# Reshaping a minibinder against a helix-turn-helix protein

The target, an HTH cro/C1-type domain-containing protein from Paenibacillaceae: MKRVDLAKIKLLRKNKNISLDEMARKVGYESPNGYYYLEIGRGRFPAETLAKVADVLETPIEELFFEDEVTEMAICVLAGKNTPMRQVNKQIER

The starting minibinder, 91 residues long: SIYKRVLFRILTEIFGISEEDAKEIMKKYDKDAKNAIAKGEPVNEEMMVLIILMYGHMFYEKNGLDLPSEINMDFLLEKFNELLEEELAAQ

Co-folded model of the target and the binder:
């Protein structure tokens, strides 16, 4: 089951130096708490809102989801097994 | 009000925000709560805590800090009720 990757959305937003206020305005919320409610997982993203988030983050919308299966590399690495030179280990702390 | 005293205590005691900064946050809270009332939106316990969590989170981000995952809506709702009971007992 695919779910919205809230951690990735937050990371991408912060990396672009986009404040909660700015994101809320860009995706059509009058109040920043409406967007914040979604980003913390208390509410569910409307499809149209998530599409606007993807546009603001300059990220394909399909990349804002993850499979609801626990893997050690699910959030940190999106490349599949075809990237064998990736030797990142959680214990080494990237 | 008793509710605002509880929210102030959440900022200072749980978020560890200075009293000076917490006062500034409460001014923003007041504005947001007033705007919500003007739109006909209820300012219930969940809305009060949501606004405070948001501003506490924004304060952490502004200072280059990550908010501990333990500080979430459910945790703060529990603390709100605990602090509210303390304030009511002290009247």

The site on the target combined an uncharged patch (Leu20, Pro32, Asn33, Tyr36, Tyr37 and Ile40) with charged residues, including Arg13, Lys14, Arg42, Asp21, Glu30 and Glu39. Each binder mutant was compared with its parent, the best design up to that point. All structures and outcomes here are model predictions, and none was tested in the lab.

## Helix 3 and its neighboring loop

The first mutant made two swaps in binder helix 3, Glu46→Leu and Ile51→Tyr. Neither old residue had assignable contacts, because the starting design could not be placed reliably on the target. Predicted binding was weaker. The mutant had no reliable placement either, leaving the loss unexplained.

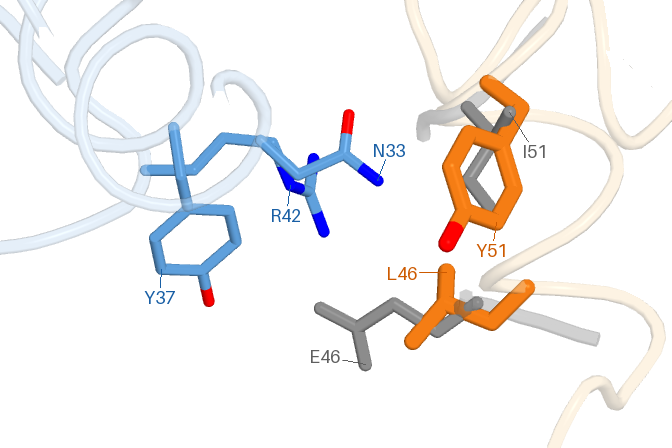
Glu46→Leu and Ile51→Tyr, with old side chains in gray, new ones in orange, and target Asn33, Tyr37 and Arg42 in blue. In every panel, a dashed line is a polar contact in that particular model; only those that persist from model to model count as bonds in the text.

From the same unplaced parent came Leu50→Phe in helix 3 and Ser69→Glu in the following loop. The pair was expected to enhance affinity and was carried forward. Phe50 rested against target Asn33, Tyr36, Tyr37 and Ile40, while Glu69 found no lasting partner. The ring may have helped seat the helix among the tyrosines, though neither swap was tried alone.

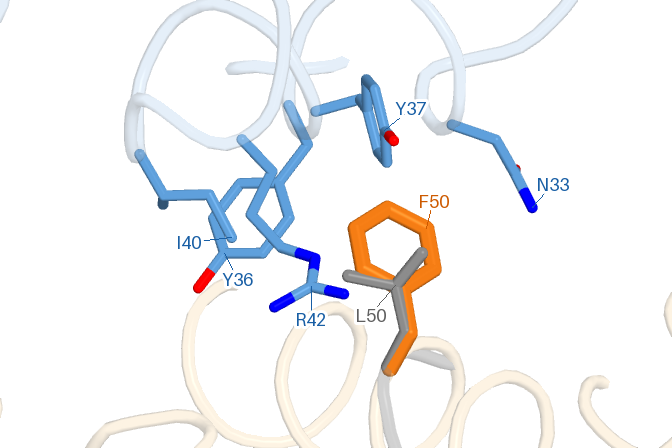
Leu50→Phe beside target Asn33, Tyr36, Tyr37 and Ile40.

Glu61→Arg and Asp66→Asn replaced two acids. Glu61, in helix 3, had formed a salt bridge with target Arg13, touched Leu20 and sat near the like-charged Glu39, while loop residue Asp66 had paired with target Lys14. The result was a large predicted loss. No dependable binding mode remained, plausibly because both charge pairs were gone.

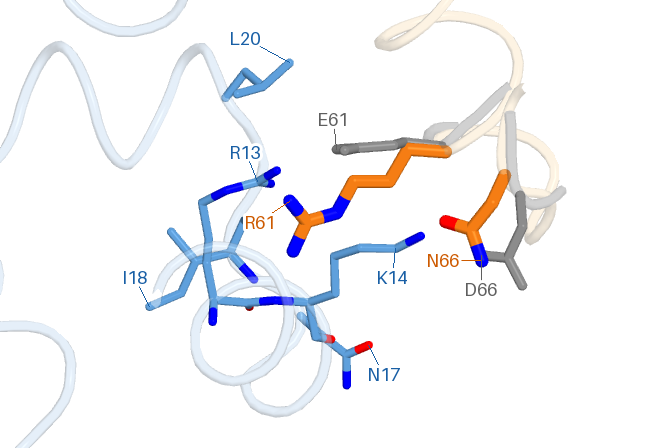
Glu61→Arg and Asp66→Asn near target Arg13, Lys14 and Leu20.

## Around target Asn33 and the tyrosines

Met54→Thr shortened a helix 3 side chain that lay against target Pro32, Asn33 and Tyr36. This mutant outperformed the parent in silico and replaced it. Thr54 kept all three contacts and added a hydrogen bond to Asn33. Elsewhere, binder Asp32 hydrogen-bonded to target Asn33, Phe50 reached target Arg42, and Tyr55 met target Pro32. The smaller residue probably let the surfaces settle closer together.

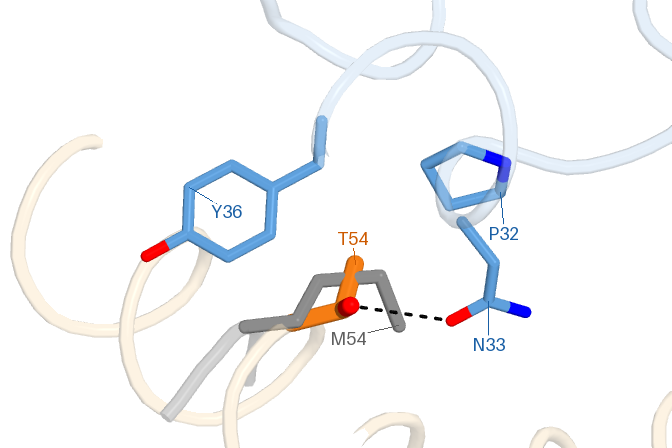
Met54→Thr with target Pro32, Asn33 and Tyr36.

Phe50→Tyr came together with Met73→Gly in helix 4. Phe50 had contacted target Asn33, Tyr36, Tyr37 and Arg42, and Met73 had also leaned on Arg42. Predicted binding was much weaker, and the binder's position became uncertain. The added hydroxyl may have fitted poorly, while glycine removed a contacting side chain and could have loosened its helix.

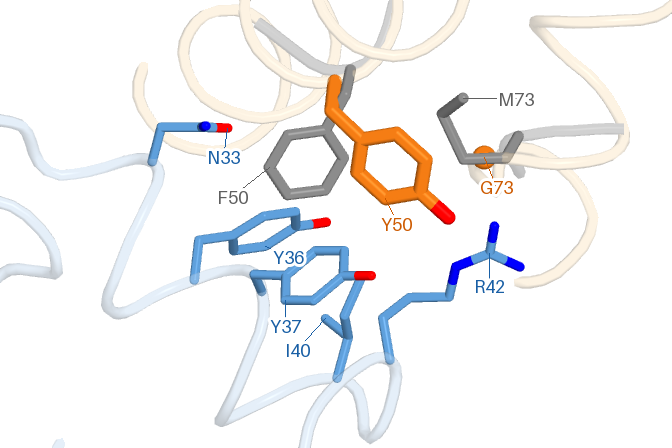
Phe50→Tyr and Met73→Gly near target Tyr36, Tyr37 and Arg42.

Ile51→Leu moved a branch point in a helix 3 residue that only grazed target Asn33. The swap was expected to reduce affinity sharply. Leu51 actually made fuller contact with Asn33, so the contacts did not explain the result.

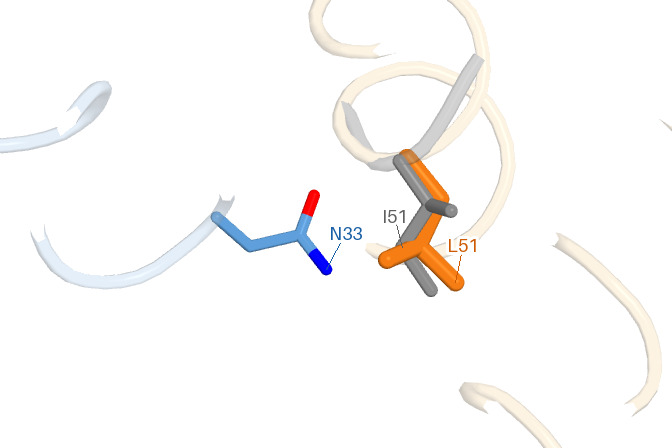
Ile51→Leu next to target Asn33.

Met48→Lys put a charge at a helix 3 position with no persistent target contact. It brought a predicted gain and joined the parent. Lys48 did not engage the target either, so any benefit was presumably indirect, perhaps through the binder's own fold or surface charge.

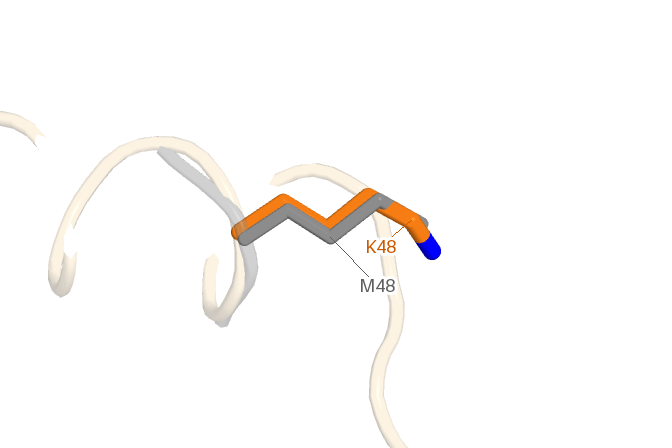
Met48→Lys, with no target residue close enough to draw.

Phe50→Tyr was then made alone, altering the ring that sat against target Asn33, Tyr36, Tyr37 and Arg42. The mutant underperformed badly in silico and lacked a credible docking position. One hydroxyl was therefore enough to do the damage, possibly because it was crowded or buried without a hydrogen-bond partner.

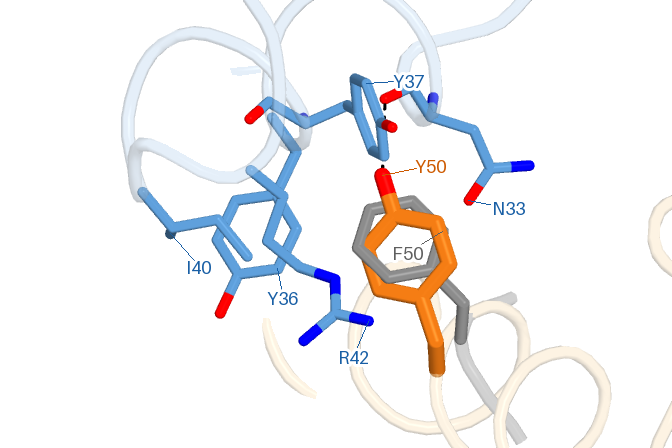
Phe50→Tyr among target Asn33, Tyr36, Tyr37 and Arg42.

## Along helix 3, from target Arg13 to Arg42

Ile51→Gly and Glu61→Gln changed the residue brushing target Asn33 and the acid that engaged target Arg13 and Leu20. Together they were predicted to diminish binding greatly. Gly51 still skimmed Asn33, and Gln61 held Arg13 through a hydrogen bond only. Binder Asp32 left Asn33 for Ser31 and the like-charged Asp21, and Phe50 lost Arg42, although binder Lys28 gained a salt bridge to Asp21. Either the neutralized acid or a more flexible helix could have been responsible.

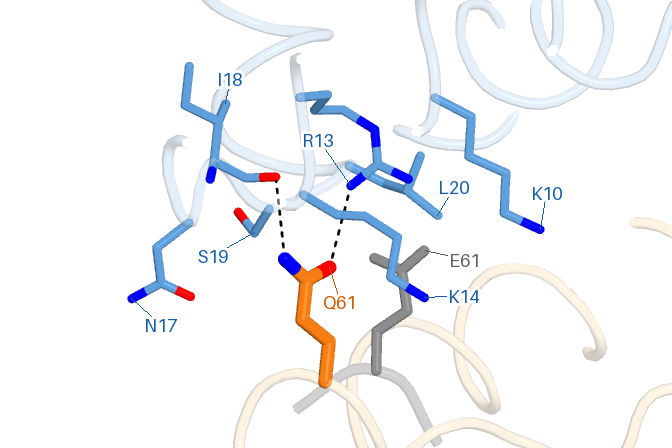
Glu61→Gln near target Arg13, Lys14 and Leu20.

Another mutant combined Glu46→Leu with His57→Thr. Glu46 had formed a salt bridge with target Arg42, while His57 had touched target Leu20 and Tyr36 and hydrogen-bonded to the latter. A large predicted loss followed, with no well-defined complex. Leucine cannot pair with arginine's charge, and threonine may have been too short to reach Tyr36.

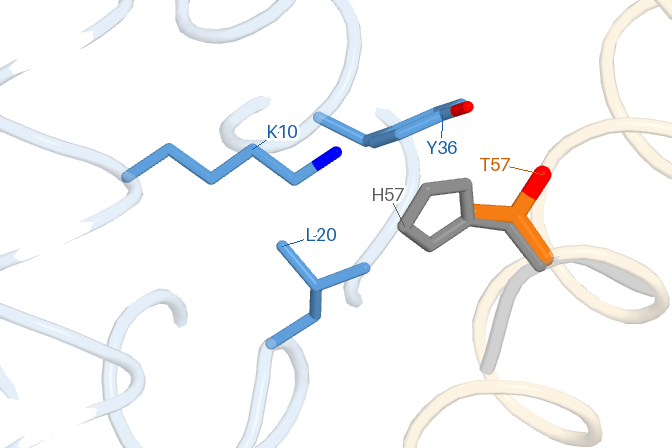
His57→Thr with target Lys10, Leu20 and Tyr36.

His57→Asn and Met58→Lys altered that same histidine and its neighbor, which lay against target Leu20, Asp21 and Pro32. Predicted binding was far weaker, and the model could not settle on a placement. A charged lysine likely suited Leu20 and Pro32 poorly, though its effect could not be separated from that of Asn57.

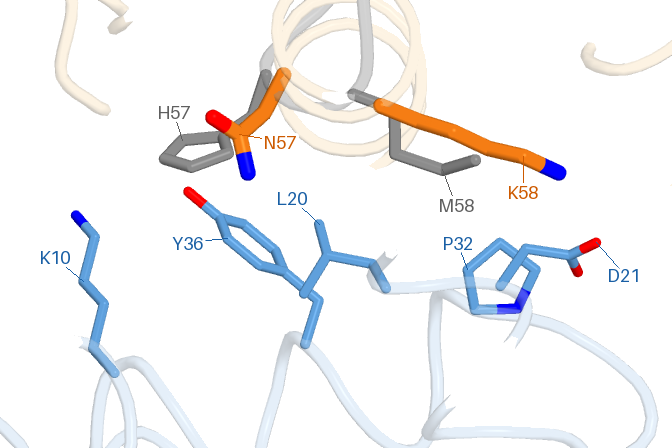
His57→Asn and Met58→Lys beside target Leu20, Asp21, Pro32 and Tyr36.

Ile51→Val and Leu53→Ile reshaped two hydrophobic residues, one just reaching target Asn33 and the other resting on target Tyr36. The swaps were expected to reduce affinity substantially. Both new residues contacted those same partners, but binder Asp32 and Phe50 lost hold of Asn33, and Lys28 and Asp32 again approached target Asp21. Small changes in shape may have shifted the wider interface.

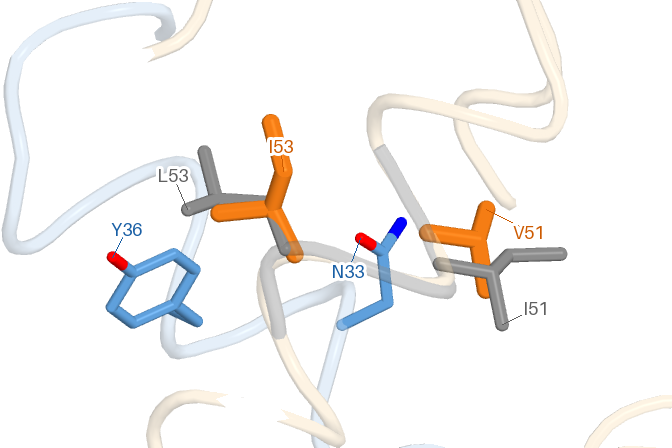
Ile51→Val and Leu53→Ile with target Asn33 and Tyr36.

Phe50→Asp and Thr54→Asn replaced the ring on the target's tyrosines and the threonine nestled against target Pro32, Asn33 and Tyr36. In silico, the mutant underperformed by a wide margin. Its placement was unreliable, perhaps because two strongly polar groups were costly to bury against this uncharged patch.

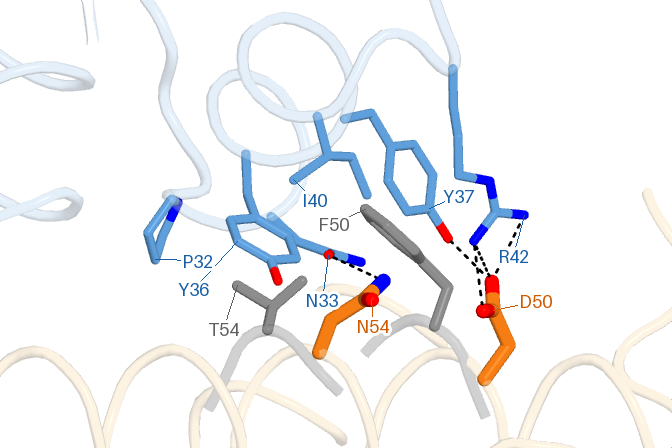
Phe50→Asp and Thr54→Asn near target Pro32, Asn33, Tyr36 and Tyr37.

His57→Met changed only the residue that touched target Leu20 and hydrogen-bonded to Tyr36. It was predicted to diminish binding. Met57 still contacted both, and binder Phe50 picked up target Ile40, but the hydrogen bond was gone. This suggested that Tyr36 favored a polar partner here.

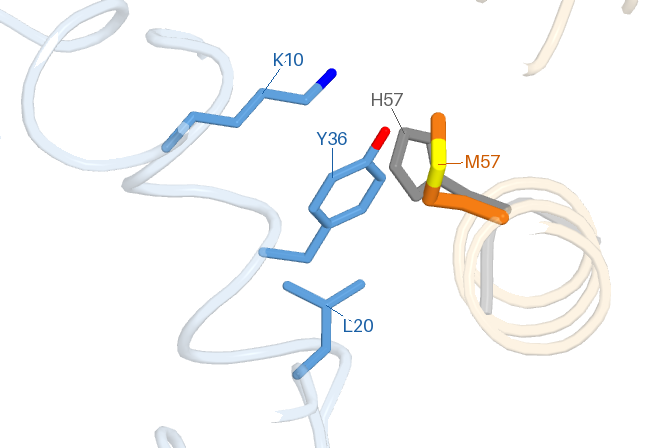
His57→Met beside target Lys10, Leu20 and Tyr36.

Glu61→Asp took one methylene out of the acid that reached target Arg13 and Leu20. The predicted loss was large, and no trustworthy binding mode survived. Since the charge was unchanged, side-chain reach probably mattered.

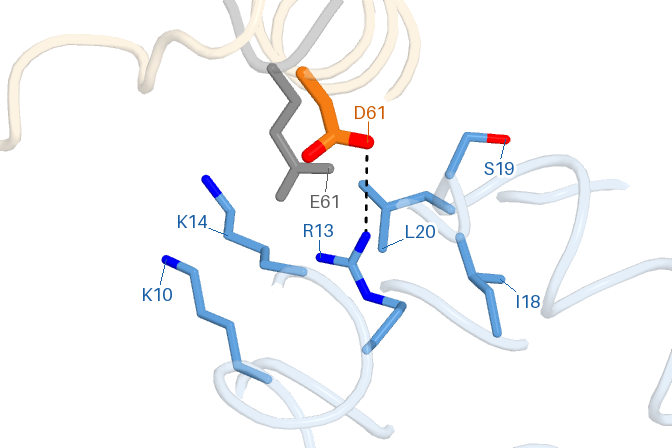
Glu61→Asp near target Arg13, Lys14 and Leu20.

Phe50→Leu and His57→Asp replaced the ring contacting target Asn33, Tyr36, Tyr37 and Arg42, along with the histidine on Leu20 and Tyr36. The pair was predicted to boost binding greatly and was kept. Leu50 touched just Asn33 and Tyr37, while Asp57 gave up Leu20 but retained both packing and a hydrogen bond with Tyr36. Binder Asp74 gained a salt bridge to target Arg42, Ile51 closed on Asn33, and Glu61 met Lys14, although Asp32 and Thr54 lost their hydrogen bonds to Asn33. Smaller side chains may have allowed a better seating, and another acid may have suited the target's nearby basic residues. Neither swap could be credited alone.

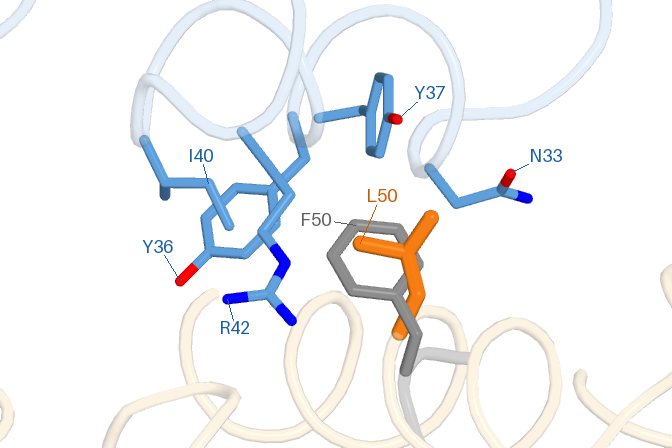
Phe50→Leu among target Asn33, Tyr36, Tyr37 and Arg42.

## The whole interface

That mutant was the best design overall, with a confidently modelled interface and much stronger predicted binding than the start. It carried Met48→Lys, Met54→Thr, His57→Asp and Ser69→Glu, while position 50 had returned to leucine.

Its sequence: SIYKRVLFRILTEIFGISEEDAKEIMKKYDKDAKNAIAKGEPVNEEMKVLIILTYGDMFYEKNGLDLPEEINMDFLLEKFNELLEEELAAQ

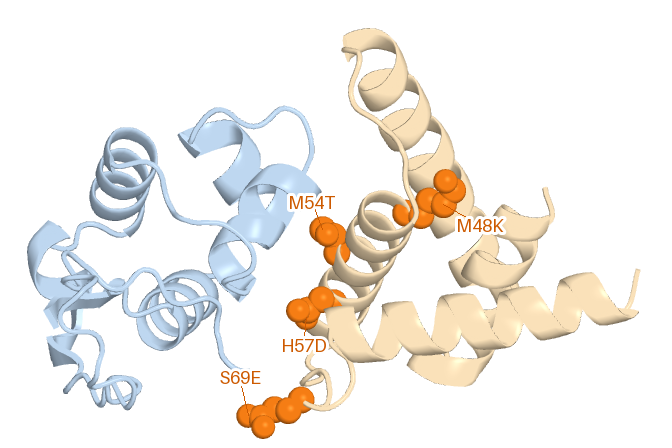
The final complex, with the target in pale blue, the binder in pale orange, and side chains that differ from the start as orange spheres.

The predictions favored a binder that laid helix 3 across the target's uncharged patch. Binder Leu50, Ile51, Leu53, Tyr55 and Met58 supplied packing against target Leu20, Pro32, Asn33 and the two tyrosines. Position 50 did best with a nonpolar side chain, leucine or phenylalanine depending on context. Position 54 favored compact threonine, and position 57 a hydrogen-bond partner for target Tyr36, with aspartate alongside Leu50 faring best.

Around that center, the favored design paired charges: binder Glu61 with target Arg13, Asp66 with Lys14, Glu46 and Asp74 with Arg42, and Lys39 with Glu30. Single swaps argued against tyrosine at binder position 50, leucine at 51, methionine at 57 and a shorter acid at 61. Paired swaps warned, less directly, against removing the salt-bridging acids, introducing glycine into the helices, or putting a charge at position 50 or 58.